Mutating a helical minibinder against a Ktedonobacterales isochorismatase-like protein

The starting design is a 71-residue minibinder that lays two helices against an isochorismatase-like domain-containing protein from Ktedonobacterales. All structures and outcomes here are computed, not measured.

Target: MSTETKRAILDPITPENAVLLIIDQQEGLFSRISQPERTRANLLALAHVSRMLGVPAVMTTVLSAGSNGPQLADLGEIFANQPIIDRTLIDAWKEPRVKEAIMETGRKKVIIAGTGFEVCAQIPALSSVAEGYDTYVVLDACGLFSPSPSIAAISRLSQAGVALVDTRPLVLAMMADNAHPRAREIYATLPAGLVRMDSASVS

Starting binder: HVTEQQLEFYKAQQESVIRWLVEIFEEEAEELEENGEDPEEFNREMEEFIEQFYEENQELLQELEEELAQQ

In silico complex, binder last:
């Protein structure tokens, strides 16, 4: 385990130090991923809780006028239909408008949820780490096209010091305390398969 | 200093990766079988991959647990 992995653990992720980067969560791409209903549910939960906690979001698409289609409409509604940065570059991090939007937040941690995991989530995640960001990829909120390339991506991301985590533990880590004023609302927002706890009685 | 919440989040990261890997490996093994291929070597390699991932992260986990216990 690298020194940078230890540093990320010691500097906890919070709603105040993170920015959510949503990459290529598009209707045409979702028709081709593994487990699209479950992935969409986790992605929407991540987005809802991030919004509730005040985590800023940057949203980008690739060639949305073509067969990839528009971003998922319900995802955009969560963020009051803020502008989406449509790009042609494979690596979203190299799109200047995306990188500038991230930099303008002043946040040092970036949370990535992208489709396909093995390209459009992995490549920007590696680029962000190379530029000194503490990077998190939300595994169950990333669309997966192919198993084999995605296995190799896990190894590369882990070796680079990217934090790999599911939606539930990430958003609960940012909430930090079951006494949080919105804890009940946050727990109710998580997909049914993920929520087995009553925040008032936590069991 | 390491807090108990930081340790729990690190554990949750490991659990998330293992859950994801197991799910993906099972899907790939099923595809190999559907294509008439024997998945045994793939399964063995993937079990070794999971074991190595787990072991590498257990060393850091043990270090963090010891640091927490000393606080």
């Amino acid at each position: 385990m690298s020194t940078e992995t230890k540093r990320a653990i010691l500097d906890p992720i919070t709603p105040e130090n993170a920015v959510l980067l949503i990459i290529d969560q598009q209707e045409g791409l979702f028709s081709r991923i593994s487990q699209p209903e479950r992935t969409r549910a986790n992605l929407l939960a991540l987005a809802h809780v991030s919004r509730m906690l005040g985590v800023p979001a940057v949203m980008t698409t690739v060639l949305s006028a073509g067969s990839n289609g528009p971003q998922l409409a319900d995802l955009g509604e969560i963020f009051a239909n803020q502008p989406i940065i449509d790009r042609t570059l494979i690596d979203a991090w190299k799109e200047p408008r995306v990188k500038e939007a991230i930099m303008e937040t002043g946040r040092k941690k970036v949370i990535i949820a992208g489709t396909g995991f093995e390209v459009c989530a992995q490549i920007p995640a590696l680029s962000s780490v190379a530029e000194g960001y503490d990077t998190y990829v939300v595994l169950d909120a990333c669309g997966l096209f192919s198993p084999s390339p995605s296995i190799a991506a896990i190894s590369r991301l882990s070796q680079a010091g990217v934090a790999l985590v599911d939606t539930r533990p990430l958003v609960l880590a940012m909430m930090a305390d079951n006494a949080h004023p919105r804890a009940r609302e946050i727990y109710a927002t998580l997909p049914a398969g993920l929520v087995r706890m009553d925040s008032a009685s936590v069991s | 200093h390491v807090t108990e919440q930081q340790l729990e989040f690190y554990k949750a990261q490991q659990e998330s990766v293992i859950r994801w890997l197991v799910e993906i490996f099972e899907e790939e093994a099923e595809e190999l079988e559907e294509n008439g291929e024997d998945p045994e070597e793939f399964n063995r390699e993937m079990e070794e991959f999971i074991e190595q991932f787990y072991e590498e992260n257990q060393e850091l986990l043990q270090e963090l647990e010891e640091e927490l216990a000393q606080q």

Helix 1 makes most of the interface. Binder F9 sits among target I13, Y136, V165, P169, L170 and A173, while binder W20 meets target F117, L139, L144, S150 and I154. Between these largely hydrophobic patches, binder S16 hydrogen-bonds to the backbone of target D166. Binder R19 and E23 form salt bridges with target D166 and R38, respectively. On helix 2, binder L60 and L64 rest against the target's N-terminal segment. Each trial mutates the best design so far, called the baseline.

1. V17->I and W20->F enlarge the side chain against target L164 and shrink the ring in the target's F117 patch. The complex is predicted to be about as tight as the baseline, so neither mutation is kept. Binder I17 still meets target L164, and F20 retains the patch except for target S150. A smaller aromatic apparently covers most of this surface.

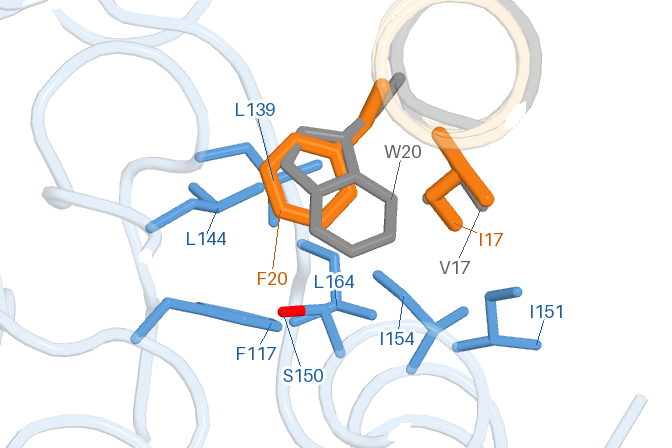
W20->F and V17->I near target F117, L139, L144 and L164, with old side chains gray, new ones orange and target residues blue. Throughout, dashed lines are the polar contacts of just the one model drawn; the text goes by what most predictions agree on, which may be fewer bonds.

2. F25->K replaces a ring against target I151, E56->K reverses a charge with no lasting target contact, and N57->R lengthens a residue grazing target M1. Predicted affinity goes up, and all three carry forward. Binder R57 hydrogen-bonds to target S158, while neither lysine holds a contact. Arginine's reach is a plausible explanation, though its effect is not isolated.

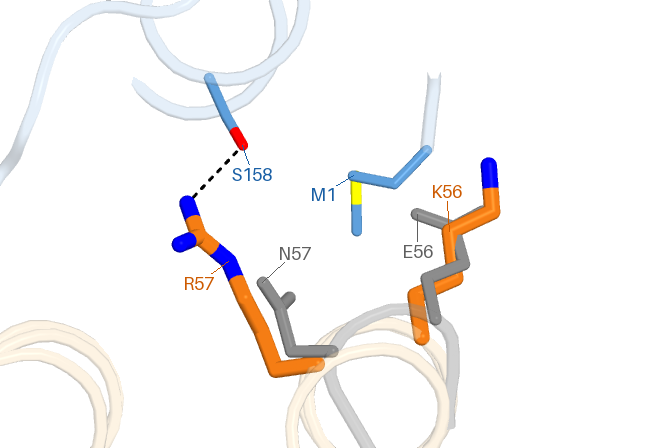
N57->R and E56->K with target M1 and S158.

3. Q6->I replaces a hydrogen-bond partner of the target's L10 backbone, Q13->F puts a ring where glutamine meets target V165, and F53->L trims a residue brushing target S158. The prediction is strongly unfavorable, and no reliable bound arrangement emerges. Isoleucine's side chain cannot hydrogen-bond, and phenylalanine may crowd the target strand, but either cause is conjecture.

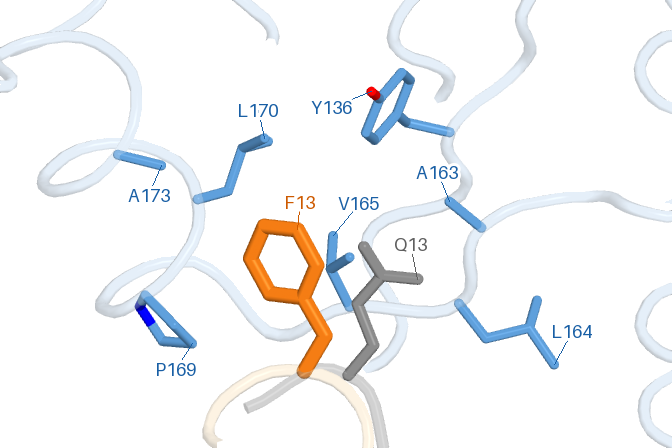
Q13->F near target Y136, A163, L164 and V165.

4. Y10->D and F49->W replace rings lying against target I9 and I151, respectively, and K56->T changes a residue with no regular partner. Following these mutations, the target is expected to be bound worse than by the baseline. Binder W49 adds target I154 and S155, but D10 gives up target I9 and only skims target A8. Trading hydrophobic cover for a carboxylate probably outweighs the added packing.

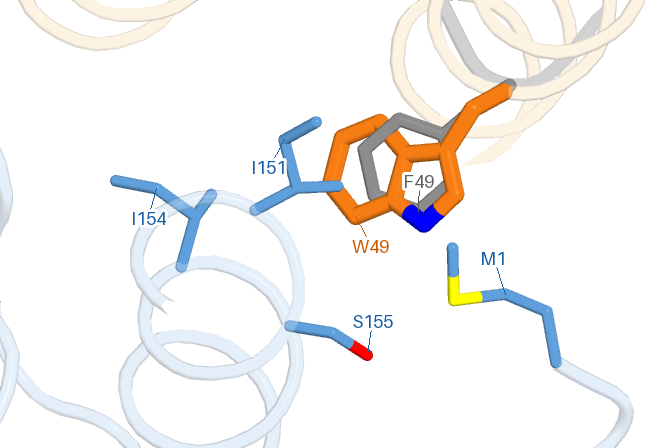
F49->W with target I151, I154 and S155.

5. F9->L shrinks the ring in the target's Y136 patch, R19->Q removes the charge paired with target D166, and M46->I branches a side chain touching target I151. Set against the baseline, this variant is a far weaker predicted binder. It cannot be placed with confidence, perhaps because an aromatic anchor and a salt bridge disappear together.

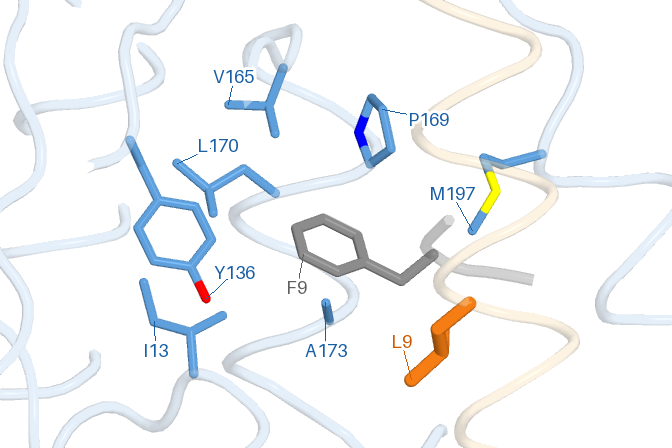
F9->L among target I13, Y136, V165 and L170.

6. V17->P changes the contact with target L164, L21->F enlarges a residue just reaching target I154, and E67->D shortens the acid paired with target K6. These mutations strongly disfavor modelled binding, leaving no dependable structure of the complex. Proline is the natural suspect, since it lacks the backbone NH needed in the middle of a helix, but the others may contribute.

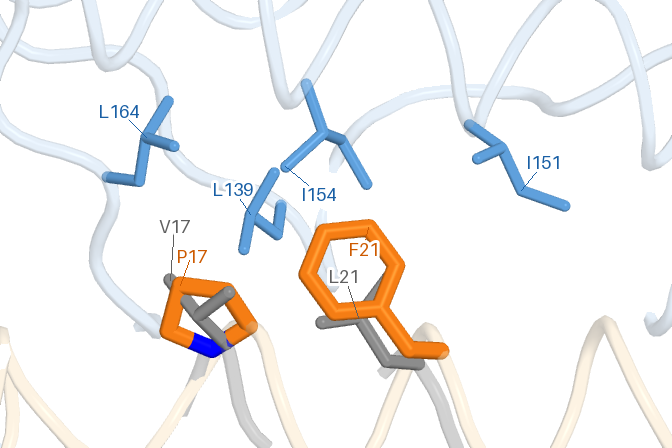
V17->P and L21->F near target I151, I154 and L164.

7. Q14->R changes a residue without a persistent target contact, and I24->A cuts back one touching target L144, P147 and I151. The complex is predicted to be tighter than the baseline, and both mutations stay. Binder A24 keeps only target I151, and R14 finds no partner. Binder W20 and F42 now reach target I151, and binder L21 settles against target I154, although binder F49 loses its contact. The smaller residue may let its neighbors sit closer.

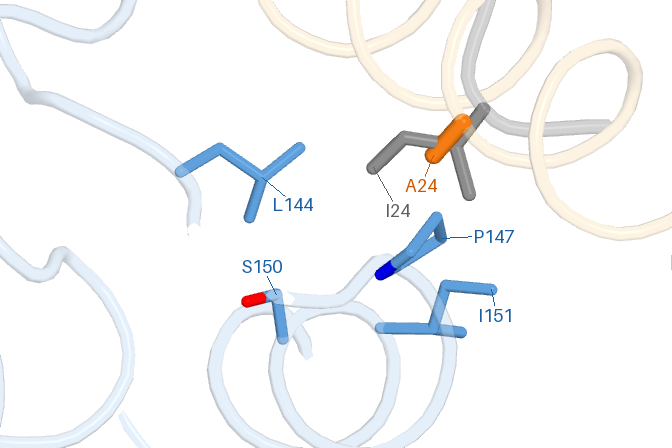
I24->A beside target L144, P147, S150 and I151.

8. E15->D shortens a residue grazing target D198, V17->T adds a hydroxyl beside target L164, and L60->F enlarges the contact with target M1, K6 and I9. Predicted affinity drops sharply. The binder shifts, with its F60 now against target E4, T5 and A8 and its T17 only skimming target I154 and L164. Extra bulk at one site and polarity at the other could both disturb the fit.

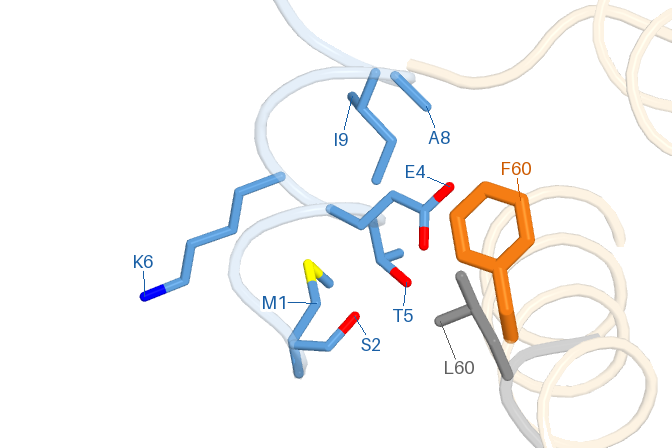
L60->F with target E4, T5, K6, A8 and I9.

9. Q13->H alters the contact with target V165, while E31->S and K56->L change residues lightly touching target P147 and M1, respectively. The computed effect is highly unfavorable, with no trustworthy placement to inspect. Both rings tried at binder position 13 accompany large losses, hinting that flexible glutamine fits better, though neither was tested alone.

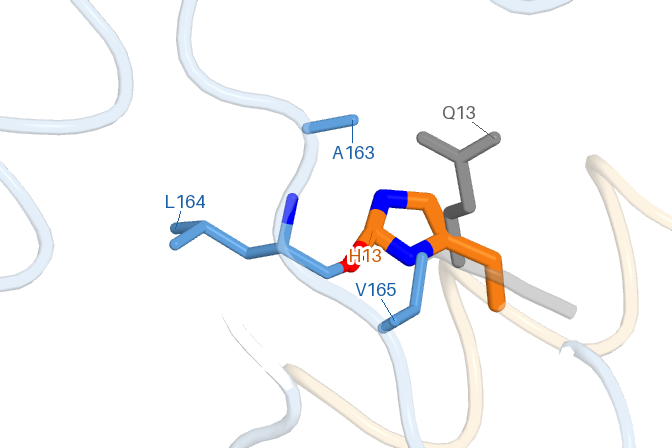
Q13->H beside target A163, L164 and V165.

10. Y10->W enlarges the ring on target I9, and E31->N neutralizes a residue at the edge of target P147. With these mutations, the target is predicted to be bound far worse than by the baseline. Binder W10 keeps target I9 and adds A163, but binder Q6, F9 and S16 lose packing against target L10, I13 and V165, respectively. The larger ring may gain its contact by displacing its neighbors.

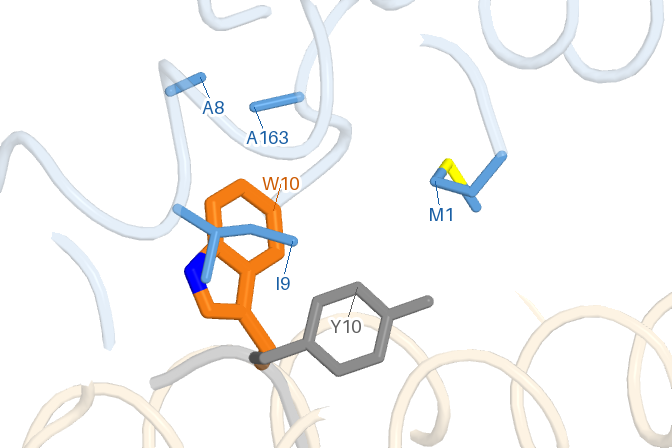
Y10->W near target M1, A8, I9 and A163.

11. S16->V replaces the serine that lies against target V165 and bonds to the D166 backbone, and F53->L again trims the ring near target S158. The variant is modelled as a much weaker binder than the baseline, and its position is uncertain. Valine has no hydroxyl and adds bulk at a close approach, a likely cost that cannot be separated from F53->L.

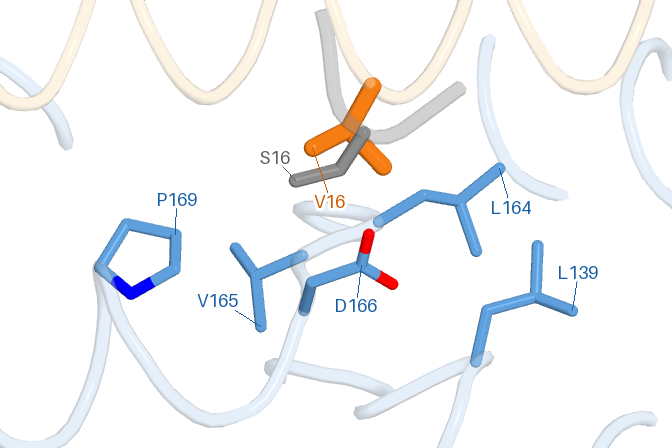
S16->V with target L164, V165 and D166.

12. Q6->R changes the residue bonded to the target's L10 backbone, while E15->W and K56->E replace marginal contacts with target D198 and M1, respectively. Together they heavily disfavor predicted binding. Binder R6 keeps the bond and W15 reaches target V202, but the binder moves, and its S16 loses target V165 and trades its backbone bond for another hydrogen bond to target D166. The new contacts seem a poor exchange for the original seating.

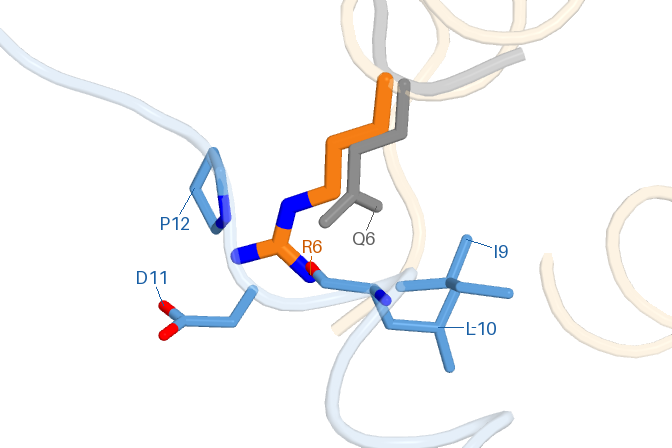
Q6->R beside target I9, L10, D11 and P12.

13. E15->F puts a ring near target D198, S16->A removes the hydroxyl bonded to the target's D166 backbone, and V17->S makes the contact with target L164 small and polar. The complex is expected to be far looser than the baseline, and no convincing arrangement is found. Losing adjacent polar and hydrophobic contacts could plausibly unseat the middle of helix 1.

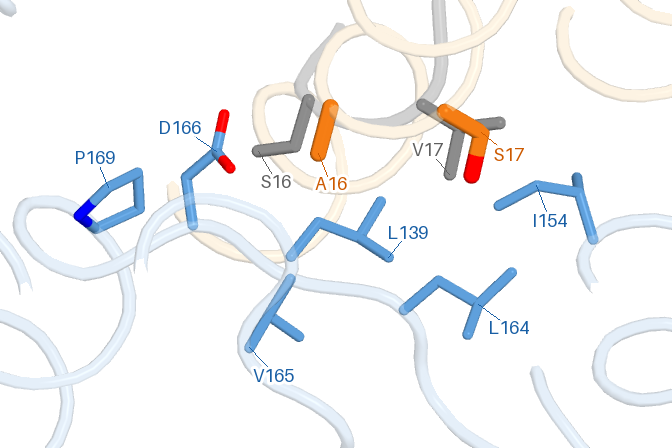
S16->A and V17->S near target L164, V165 and D166.

14. Q6->A removes the amide bonded to the target's L10 backbone, W20->F shrinks the ring in the target's F117 patch, and F53->Q makes a residue grazing target S158 polar. Predicted affinity rises, and all three join the baseline. Binder F20 keeps the patch except for target I151, which binder L21 and F49 pick up, and binder E28 regains a hydrogen bond to target S148. Binder A6 and Q53 touch the target only lightly. The gain may come from repacking, but W20->F was also part of a neutral pair in trial 1, so it cannot take the credit alone.

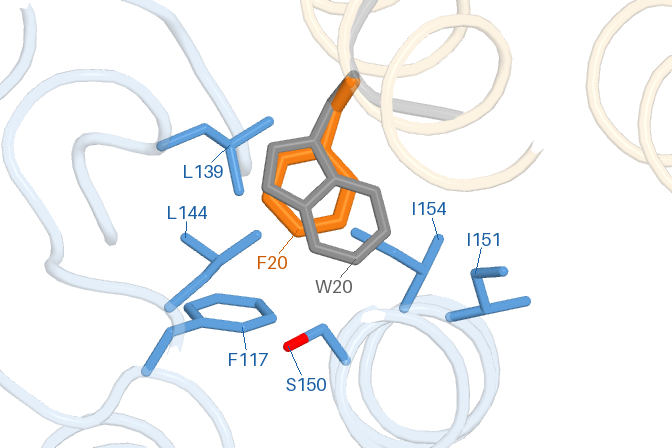
W20->F among target F117, L139, L144, S150 and I154.

15. I18->V and V22->K change helix 1 residues that make no sustained contact with the target. There is essentially no predicted effect, and the baseline stands. Neither new side chain engages the target, although binder F9 recovers target P169. These positions probably lie too far from the interface to matter much.

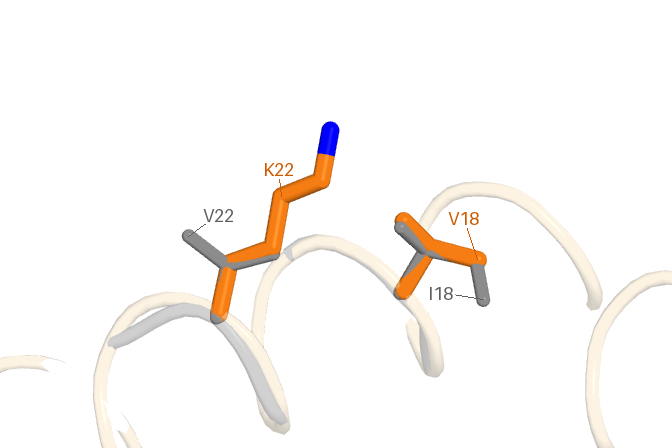
I18->V and V22->K, with no target residue close enough to be drawn.

16. V2->Y enlarges a loop residue on target L10, L21->V shortens one against target I151 and I154, and K56->Y replaces a lysine with no stable partner. Following these mutations, the target is expected to be bound less well than by the baseline. Binder Y2 loses its contact, V21 keeps only target I151, and Y56 merely brushes target S158. Binder Y10 and L60 also come off target I9, so thinner hydrophobic packing is the likely cause.

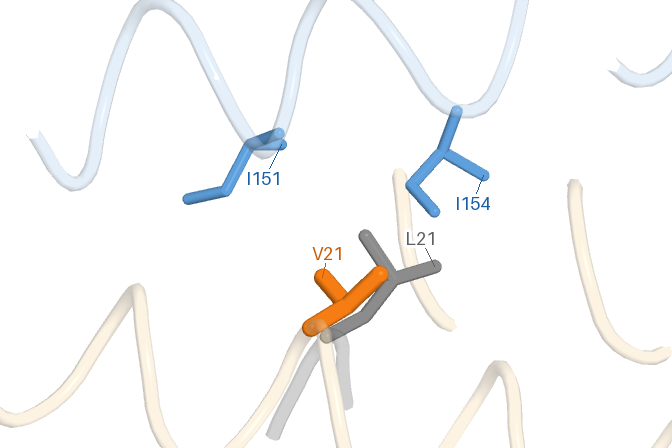
L21->V with target I151 and I154.

The best design comes from trial 14 and is predicted to bind far better than the start. It carries F25->K, E56->K and N57->R from trial 2, Q14->R and I24->A from trial 7, and Q6->A, W20->F and F53->Q from trial 14.

Final binder: HVTEQALEFYKAQRESVIRFLVEAKEEEAEELEENGEDPEEFNREMEEFIEQQYEKRQELLQELEEELAQQ

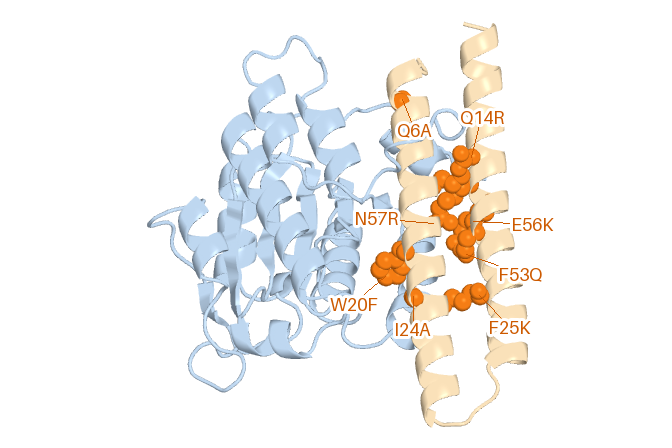
The whole final complex, with the target pale blue, the binder pale orange and side chains that differ from the start as orange spheres.

The predictions favor a continuous helix with aromatic anchors: binder F9 in the target's Y136 patch, and phenylalanine or tryptophan at binder position 20 in the F117 patch. Between them, the binder's flexible Q13, small hydrogen-bonding S16 and nonpolar V17 follow target L164 to D166. Binder L21, a small A24, M46 and F49 cover target I151, while binder Y10, L60 and L64 cover target I9. Around this packing, binder R19, E23 and E67 pair with target D166, R38 and K6, and binder E28 and R57 hydrogen-bond to target S148 and S158.

Because mutations came in groups, preferences at single positions remain inferences. On the binder, the predictions argue against rings at 13, losing the hydroxyl at 16, proline or polar residues at 17, aspartate or tryptophan at 10, and extra bulk at 60. They favor side chains that preserve the seating of helix 1 over larger ones that add contacts at its expense.